# Nanobody variants against Leptospira twitching motility protein PilT

Target, PilT (possibly one domain of the protein): MKVLVDTSVWIDHLRTPDLELIELLKQGLVLQHPFVIGELSLGRIQNKSDFLNNLRQLPESKIATHKEVFQFAEIRSLASSGIGWIDAHLLASCVISRSSLFTKDKSLRRTAESLSLHVQTKS

Starting nanobody (VHH): EVQLVESGGGLVQPGGSLTLSCAASGFTFSSFGMAWYRQAPGKKRELVAYINSGNLPGLMKSVKGRFTISRDNAKNSVYLQMNSLRAEDTAVYYCAAFSFLASLSYWGQGTLVTVSS

Modelled complex:
């Protein structure tokens, strides 16, 4: 199953290599999302231009329209979940792409688990 | 031609130590992440340790605190220091090289580590 990786995992990986992410990358299972790339572009990252260029070479997740994300958030009652708008976009992309979400953000992980979208992160 | 050549495997008693080495050639070593995998008899190959091109390491949970991964870009080499060895560490250990996003990968032939009384 393909896995969409959020900003928190990428940032943590750059500080301490995440072996689970490396295995997913090796298997060709990792999707990138333009909004994650956008968030990373606003951060402080060593060799940022090269890093972002490499991320763009990963297969792109399907992207929900703003209308689709508004409807998704309403139907799933995401307003009470403590997640942001980008997080809602990532979850919607996982539904459309039939992918799992890999995140280290506490609120987003809890929400993804409740939707049966979170990748199991053991090892 | 890309080559990864492992060395340093052998027979060791439980609680002992070994250092594995991997010499690399045929690619820009400093641009690749380096990894050690192992495969025990009848088991799937598993990632043990990884060190990125920026010299930052990651280790699997069961070896954290016992194993250390390091690299020497001047010698195009990566090392795995294995301390406090246990019987479950018995495996063929493989050196691997990955581009940052693992779009390219190279593998060594493996070196056998046996931990036995």
């Amino acid at each position: 199953m393909k896995v969409l990786v959020d900003t928190s995992v990428w940032i943590d990986h750059l500080r301490t290599p995440d072996l689970e992410l490396i295995e997913l990358l090796k298997q060709g299972l990792v999707l990138q999302h333009p909004f994650v790339i956008g968030e990373l572009s606003l951060g402080r990252i060593q060799n940022k231009s090269d890093f972002l260029n490499n991320l763009r070479q990963l297969p792109e997740s399907k992207i929900a329209t703003h209308k689709e994300v508004f409807q998704f958030a309403e139907i799933r009652s995401l307003a009470s979940s403590g997640i942001g708008w980008i997080d809602a976009h990532l979850l919607a992309s996982c539904v459309i792409s039939r992918s799992s979400l890999f995140t280290k953000d506490k609120s987003l992980r809890r929400t993804a688990e409740s939707l049966s979208l979170h990748v199991q992160t053991k090892s | 031609e890309v080559q990864l050549v492992e060395s340093g495997g052998g027979l060791v008693q439980p609680g002992g130590s070994l250092t594995l080495s991997c010499a690399a050639s045929g690619f820009t070593f400093s641009s690749f992440g380096m990894a050690w995998y192992r495969q025990a008899p009848g088991k799937k190959r598993e990632l043990v340790a990884y060190i990125n091109s920026g010299n930052l390491p990651g280790l699997m949970k069961s070896v954290k605190g016992r194993f250390t991964i390091s690299r020497d870009n001047a010698k195009n080499s990566v090392y795995l220091q294995m301390n406090s060895l246990r019987a479950e560490d018995t495996a063929v250990y493989y050196c691997a090289a990955f581009s940052f996003l693992a779009s390219l990968s190279y593998w060594g032939q493996g070196t056998l580590v046996t931990v036995s009384s």

The site comprised helical surfaces and adjoining loops within target residues 10–26 and 51–58. The nanobody's CDR2 lay against target Arg15, Pro17 and Ile22, and its CDR3 against Leu25, Lys26, Phe51, Asn54 and Leu58. From the binder framework, Tyr37 hydrogen-bonded to target Glu23, Leu47 met target Leu19, Ile22 and Glu23, and Trp107 rested on target Lys26.

All structures and outcomes here were predicted, and none was measured. Each candidate was made from, and compared with, the best design up to that point, called the reference. Numbering is sequential along each chain and follows no antibody scheme.

## CDR2 position 50 and CDR3 position 100

Tyr50→Val scored far below the reference, then the starting design. The tyrosine had rested against target Pro17 and Ile22, whereas the valine candidate could not be placed reliably. A short, branched side chain probably could not span both residues.

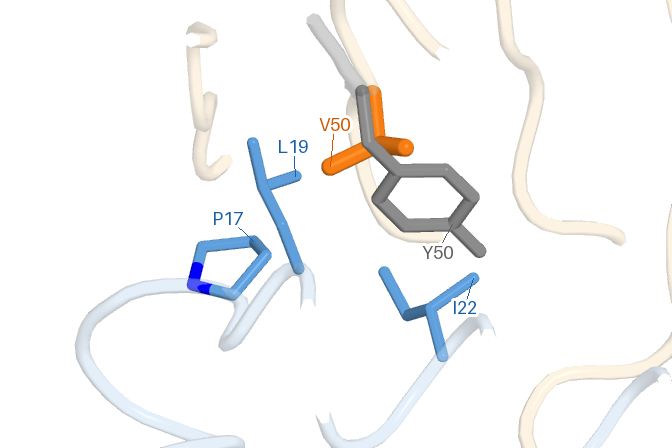
Binder Tyr50→Val, with the old side chain in gray, the new one in orange and target Pro17, Leu19 and Ile22 in blue. Here and below, any dashes link polar atoms that lie close in one sampled model; only those that persist from model to model count as bonds in the text.

Tyr50→Leu ranked much lower, and its position on the target was uncertain. Leucine is hydrophobic and longer than valine, but lacks the flat face that may have suited tyrosine to target Pro17.

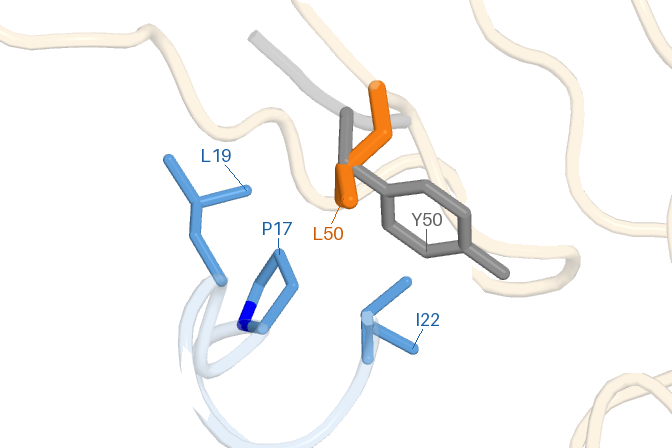
Tyr50→Leu beside target Pro17, Leu19 and Ile22.

Phe100→Tyr was strongly disfavored by the calculation. The phenylalanine had contacted target Phe51 and Asn54, and adding a single hydroxyl left no dependable model of the complex. The surroundings may have lacked room or a polar partner for that group.

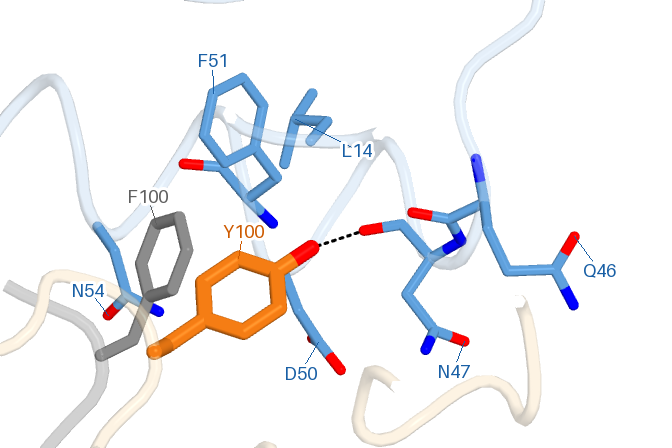
Phe100→Tyr among target Leu14, Gln46, Asn47, Asp50, Phe51 and Asn54.

Tyr50→Trp fell far below the reference. No convincing arrangement replaced the tyrosine's contacts with target Pro17 and Ile22, suggesting that aromatic character was insufficient and that the bulkier indole fitted poorly.

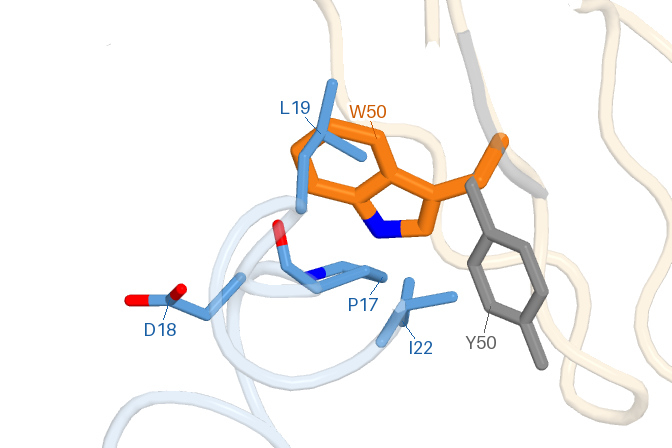
Tyr50→Trp overlaid on the reference pose, with target Pro17, Asp18, Leu19 and Ile22.

With Phe100→Arg, the design ranked far lower and its binding mode was unresolved. A flexible, charged side chain was probably a poor substitute for a nonpolar ring beside target Phe51.

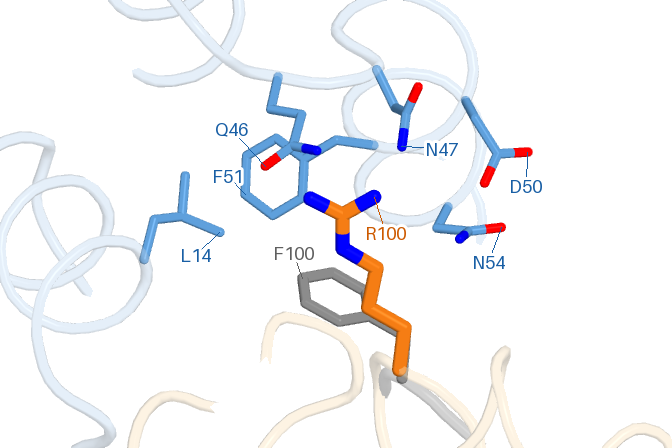
Phe100→Arg among target Leu14, Gln46, Asn47, Asp50, Phe51 and Asn54.

Tyr50→Ile was heavily disfavored and yielded no trustworthy placement. Like valine and leucine, isoleucine apparently could not reproduce the ring's fit over target Pro17 and Ile22.

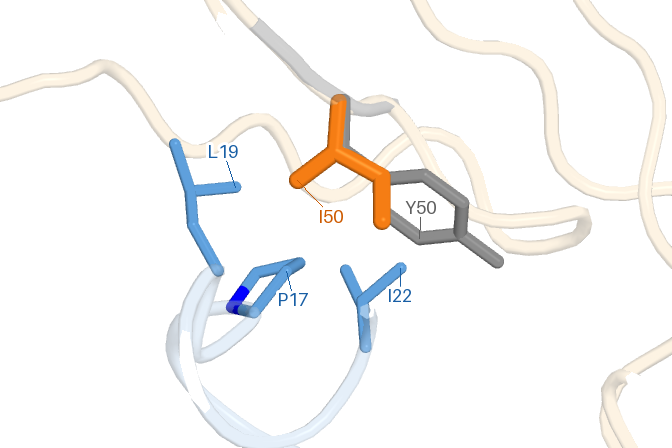
Tyr50→Ile superimposed on the reference pose, near target Pro17, Leu19 and Ile22.

Phe100→Ile scored below the reference, though less severely than tyrosine or arginine had. Its orientation was also uncertain. Staying nonpolar may have limited the cost of losing the ring against target Phe51 and Asn54. The starting design remained the reference.

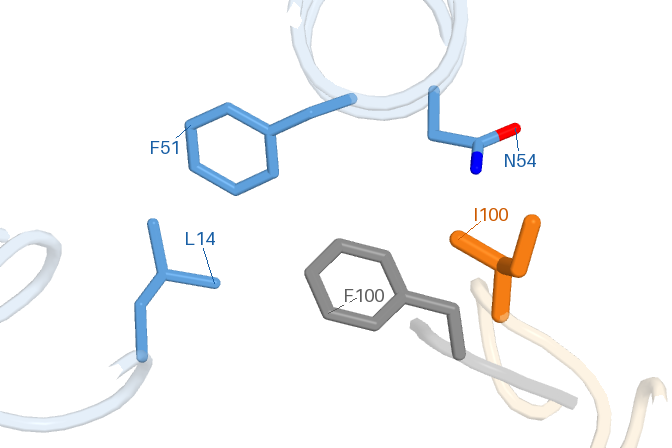
Phe100→Ile overlaid on the reference pose, with target Leu14, Phe51 and Asn54.

## CDR2 along the target's Pro17 loop

Leu56→Asn ranked higher and became the reference. The asparagine preserved leucine's contacts with target Arg15 and Pro17 and added a hydrogen bond to the backbone of target Leu14. Binder Asn52 also gained a bond to that backbone. A small amide plausibly suited this spot because it could pair with main-chain atoms, as a leucine side chain cannot.

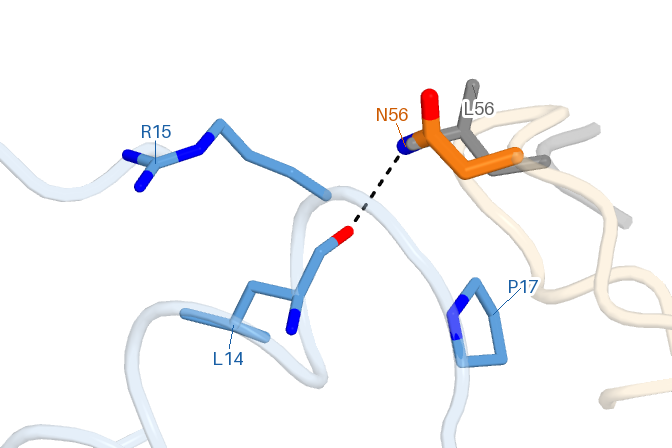
Leu56→Asn beside target Leu14, Arg15 and Pro17.

Pro57→Ile scored above the reference and was carried forward with Asn56. Both the old and new residues only grazed target Thr16 and Pro17, so the contacts did not explain the gain.

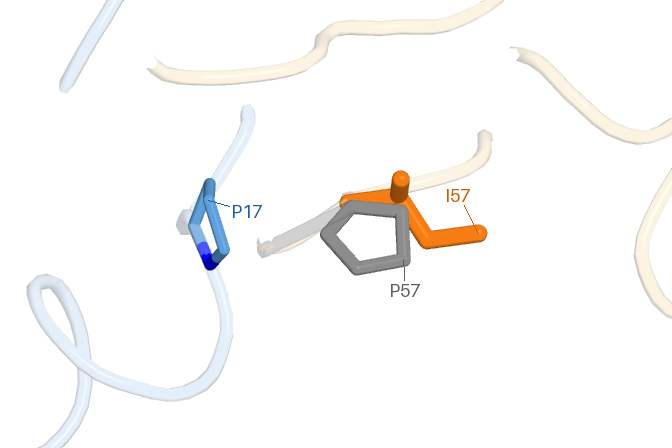
Pro57→Ile near target Pro17.

Asn56→Glu ranked far lower. Glutamate still touched target Pro17 but lost the contact with Arg15 and the hydrogen bond to the Leu14 backbone. Its greater length and inability to donate a hydrogen bond may have been responsible, and the nearby arginine provided no salt bridge.

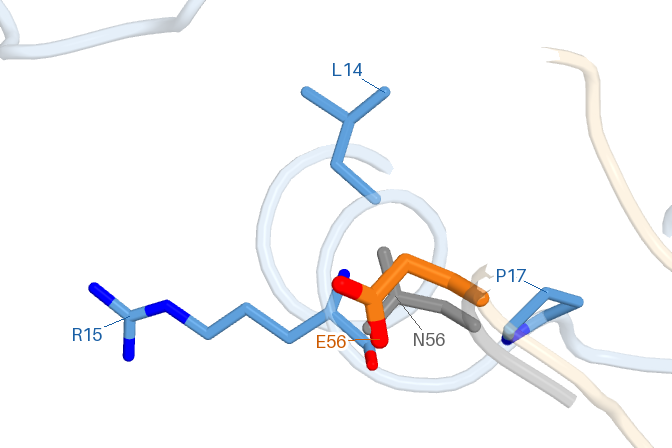
Asn56→Glu with target Leu14, Arg15 and Pro17.

## The target surface from Pro17 to Lys26

Phe98→Tyr was disfavored by the calculation. Either ring lay against target Lys26, and the unchanged contact gave no clear reason for the hydroxyl's cost.

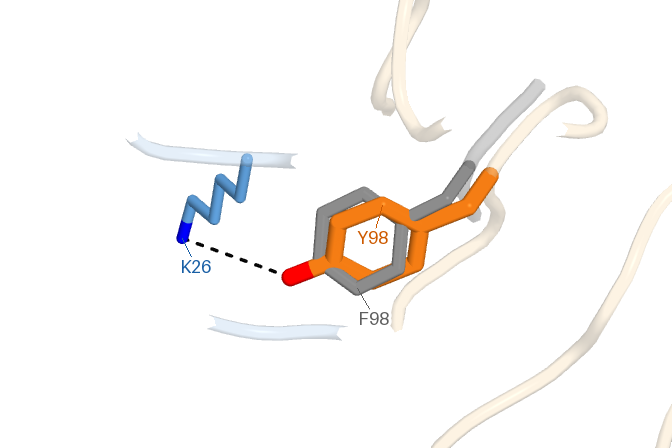
Phe98→Tyr beside target Lys26.

Tyr50→Asp scored far below the reference, with no reliable complex predicted. The mutation removed the ring that had covered target Pro17 and Ile22, and a short, charged replacement was probably ill matched to that nonpolar patch.

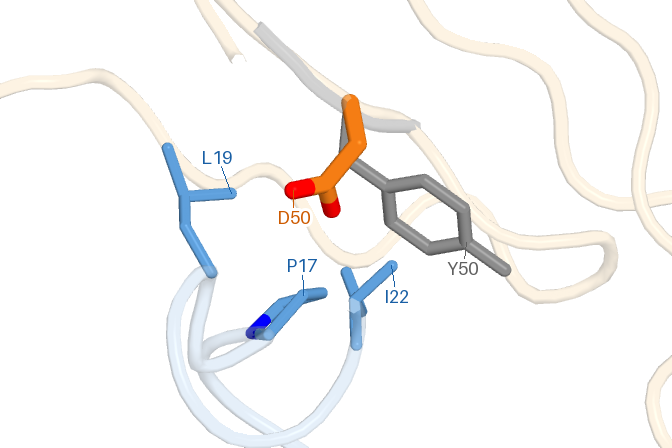
Tyr50→Asp laid onto the reference pose, with target Pro17, Leu19 and Ile22.

Gly58→Tyr ranked much lower. Glycine had made only marginal contact with target Pro17 and Leu19, yet the tyrosine candidate could not be positioned with confidence. The ring may have crowded the interface, or the loop may have needed glycine's backbone freedom.

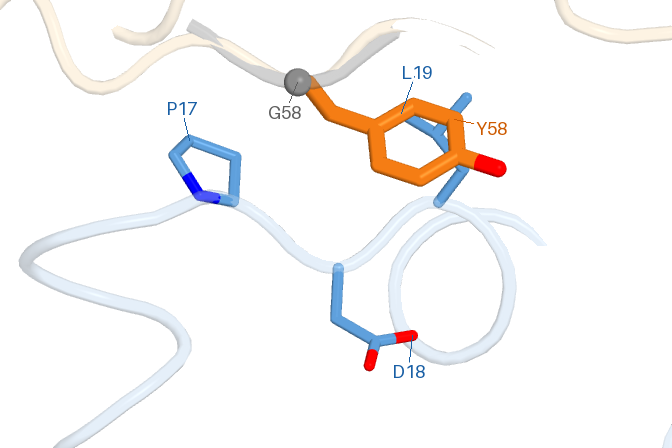
Gly58→Tyr superimposed on the reference pose, near target Pro17, Asp18 and Leu19.

Phe98→Leu was strongly favored, and Leu98 joined Asn56 and Ile57 in the reference. Leucine gave up the ring's contact with target Lys26 and only brushed Ile22, while binder Phe100 gained a contact with target Trp10. The benefit may have been indirect, with a smaller residue letting CDR3 settle more closely onto the target.

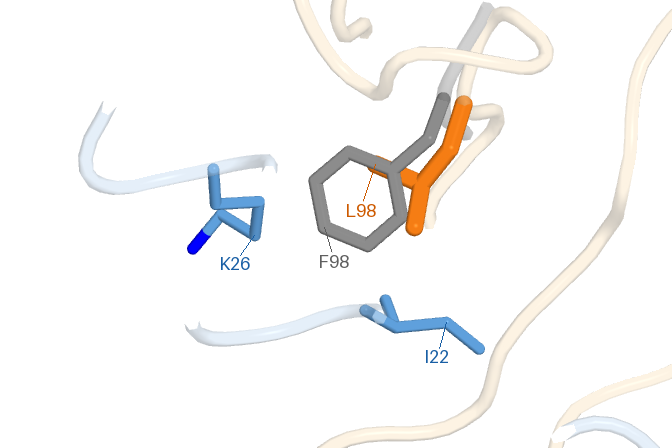
Phe98→Leu with target Ile22 and Lys26.

## CDR2 positions 57 and 52

Ile57→Ala ranked about level with the reference, which kept isoleucine. Both side chains merely skimmed target Thr16 and Pro17. The earlier gain here may therefore have owed more to removing proline's backbone constraint than to adding isoleucine.

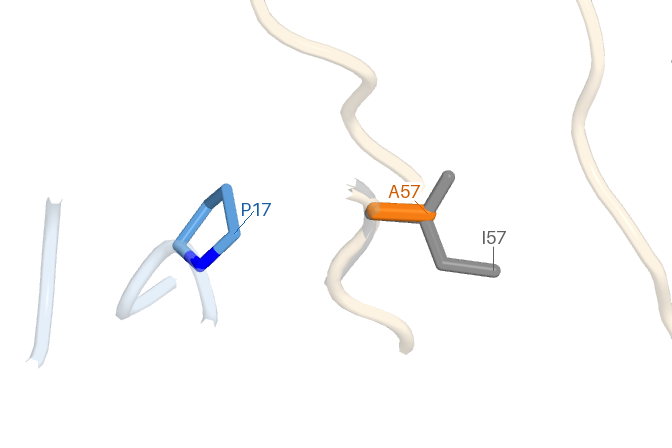
Ile57→Ala near target Pro17.

Asn52→Phe scored far lower and left the docking uncertain. The asparagine had touched target Pro17 and hydrogen-bonded to the Leu14 backbone. A phenyl ring cannot make that bond and was probably too bulky for the space.

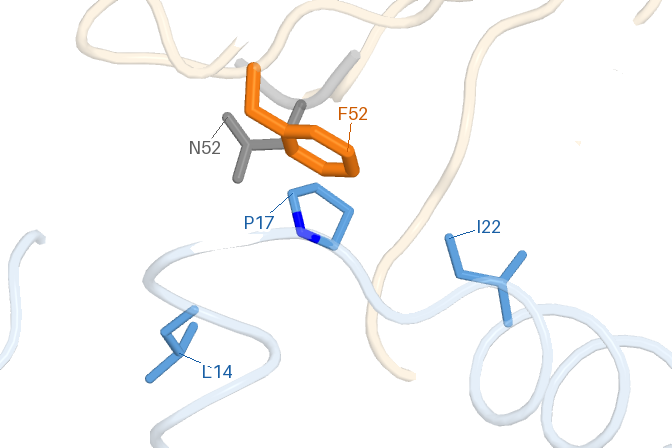
Asn52→Phe with target Leu14, Pro17 and Ile22.

## CDR3 positions 101 and 102

Leu101→Tyr ranked below the reference. Tyrosine retained the contact with target Asn54 but exchanged Leu58 for Gln57, to which it hydrogen-bonded. Binder Phe100 lost target Leu14 and gained Leu55, while binder Trp107 picked up target Lys26. The added interactions apparently did not make up for the displaced nonpolar packing.

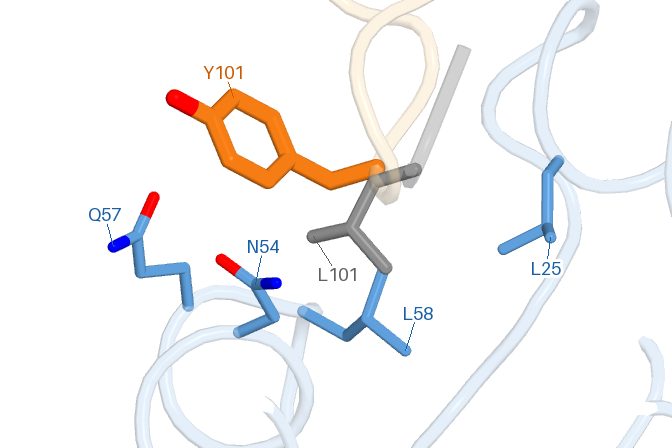
Leu101→Tyr among target Leu25, Asn54, Gln57 and Leu58.

Ala102→Met was disfavored. Methionine kept alanine's contacts with target Leu25 and Lys26 and also reached Ile22, but binder Tyr37 no longer packed against target Glu23. The longer side chain may have pushed the framework away from the helix.

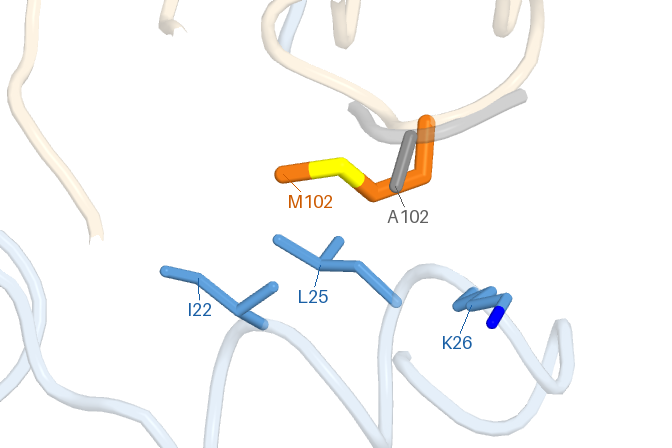
Ala102→Met beside target Ile22, Leu25 and Lys26.

Ala102→Leu scored far below the reference. Leucine touched the same target residues as methionine, and binder Tyr37 again lost its packing against target Glu23. Binder Phe100 also lost target Leu14, suggesting that branched bulk was harder to accommodate than a flexible chain.

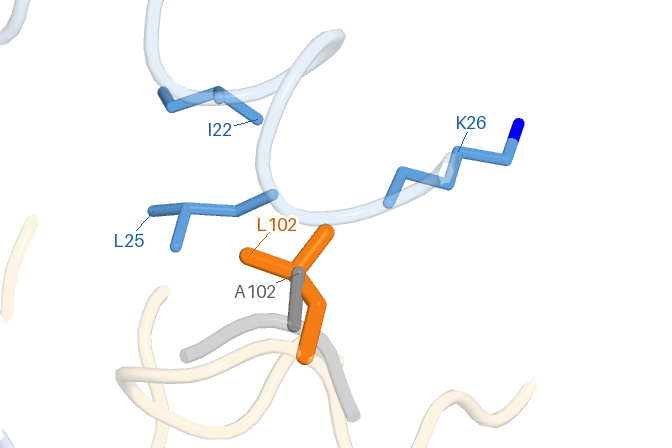
Ala102→Leu beside target Ile22, Leu25 and Lys26.

## The interface as a whole

The best design carried Leu56→Asn + Pro57→Ile + Phe98→Leu. It ranked far above the start, and its interface was predicted with confidence.

Final nanobody: EVQLVESGGGLVQPGGSLTLSCAASGFTFSSFGMAWYRQAPGKKRELVAYINSGNNIGLMKSVKGRFTISRDNAKNSVYLQMNSLRAEDTAVYYCAALSFLASLSYWGQGTLVTVSS

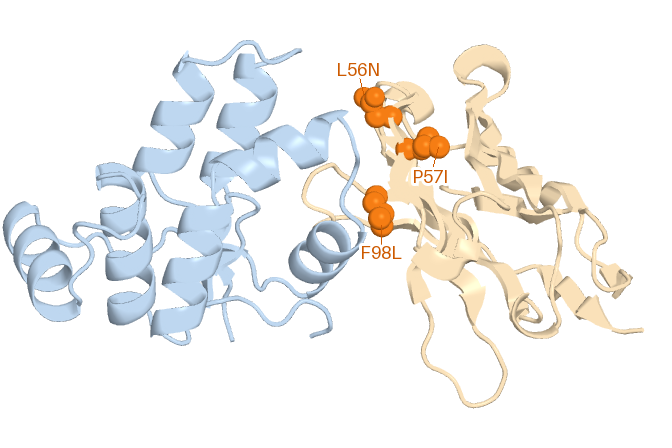
The final complex, with the target in pale blue, the binder in pale orange and side chains that differ from the start as orange spheres.

The predictions favored a binder built around two particular aromatic residues: Tyr50 over target Pro17 and Ile22, and Phe100 against target Trp10, His13, Leu14, Phe51 and Asn54. Every replacement tried at either position ranked lower, including other aromatics. Support came from a nonpolar Leu101 against target Asn54 and Leu58, and a small Ala102 against target Leu25 and Lys26. In the binder framework, which was not varied, Tyr37 hydrogen-bonded to target Glu23 and Leu47 covered target Leu19 and Ile22.

Near target Leu14–Pro17, the calculation preferred small, neutral amides at binder positions 52 and 56. In the final model only Asn52 retained its hydrogen bond to the Leu14 backbone, while Asn56 lay against target Arg15 and Pro17. Binder positions with little direct contact also mattered, with isoleucine or alanine favored over proline at 57, glycine over tyrosine at 58, and leucine over either ring tried at 98. On these predictions, the changes to avoid were extra bulk at 52, 58, 101 or 102, acidic residues at 50 or 56, and added polarity or charge at 100.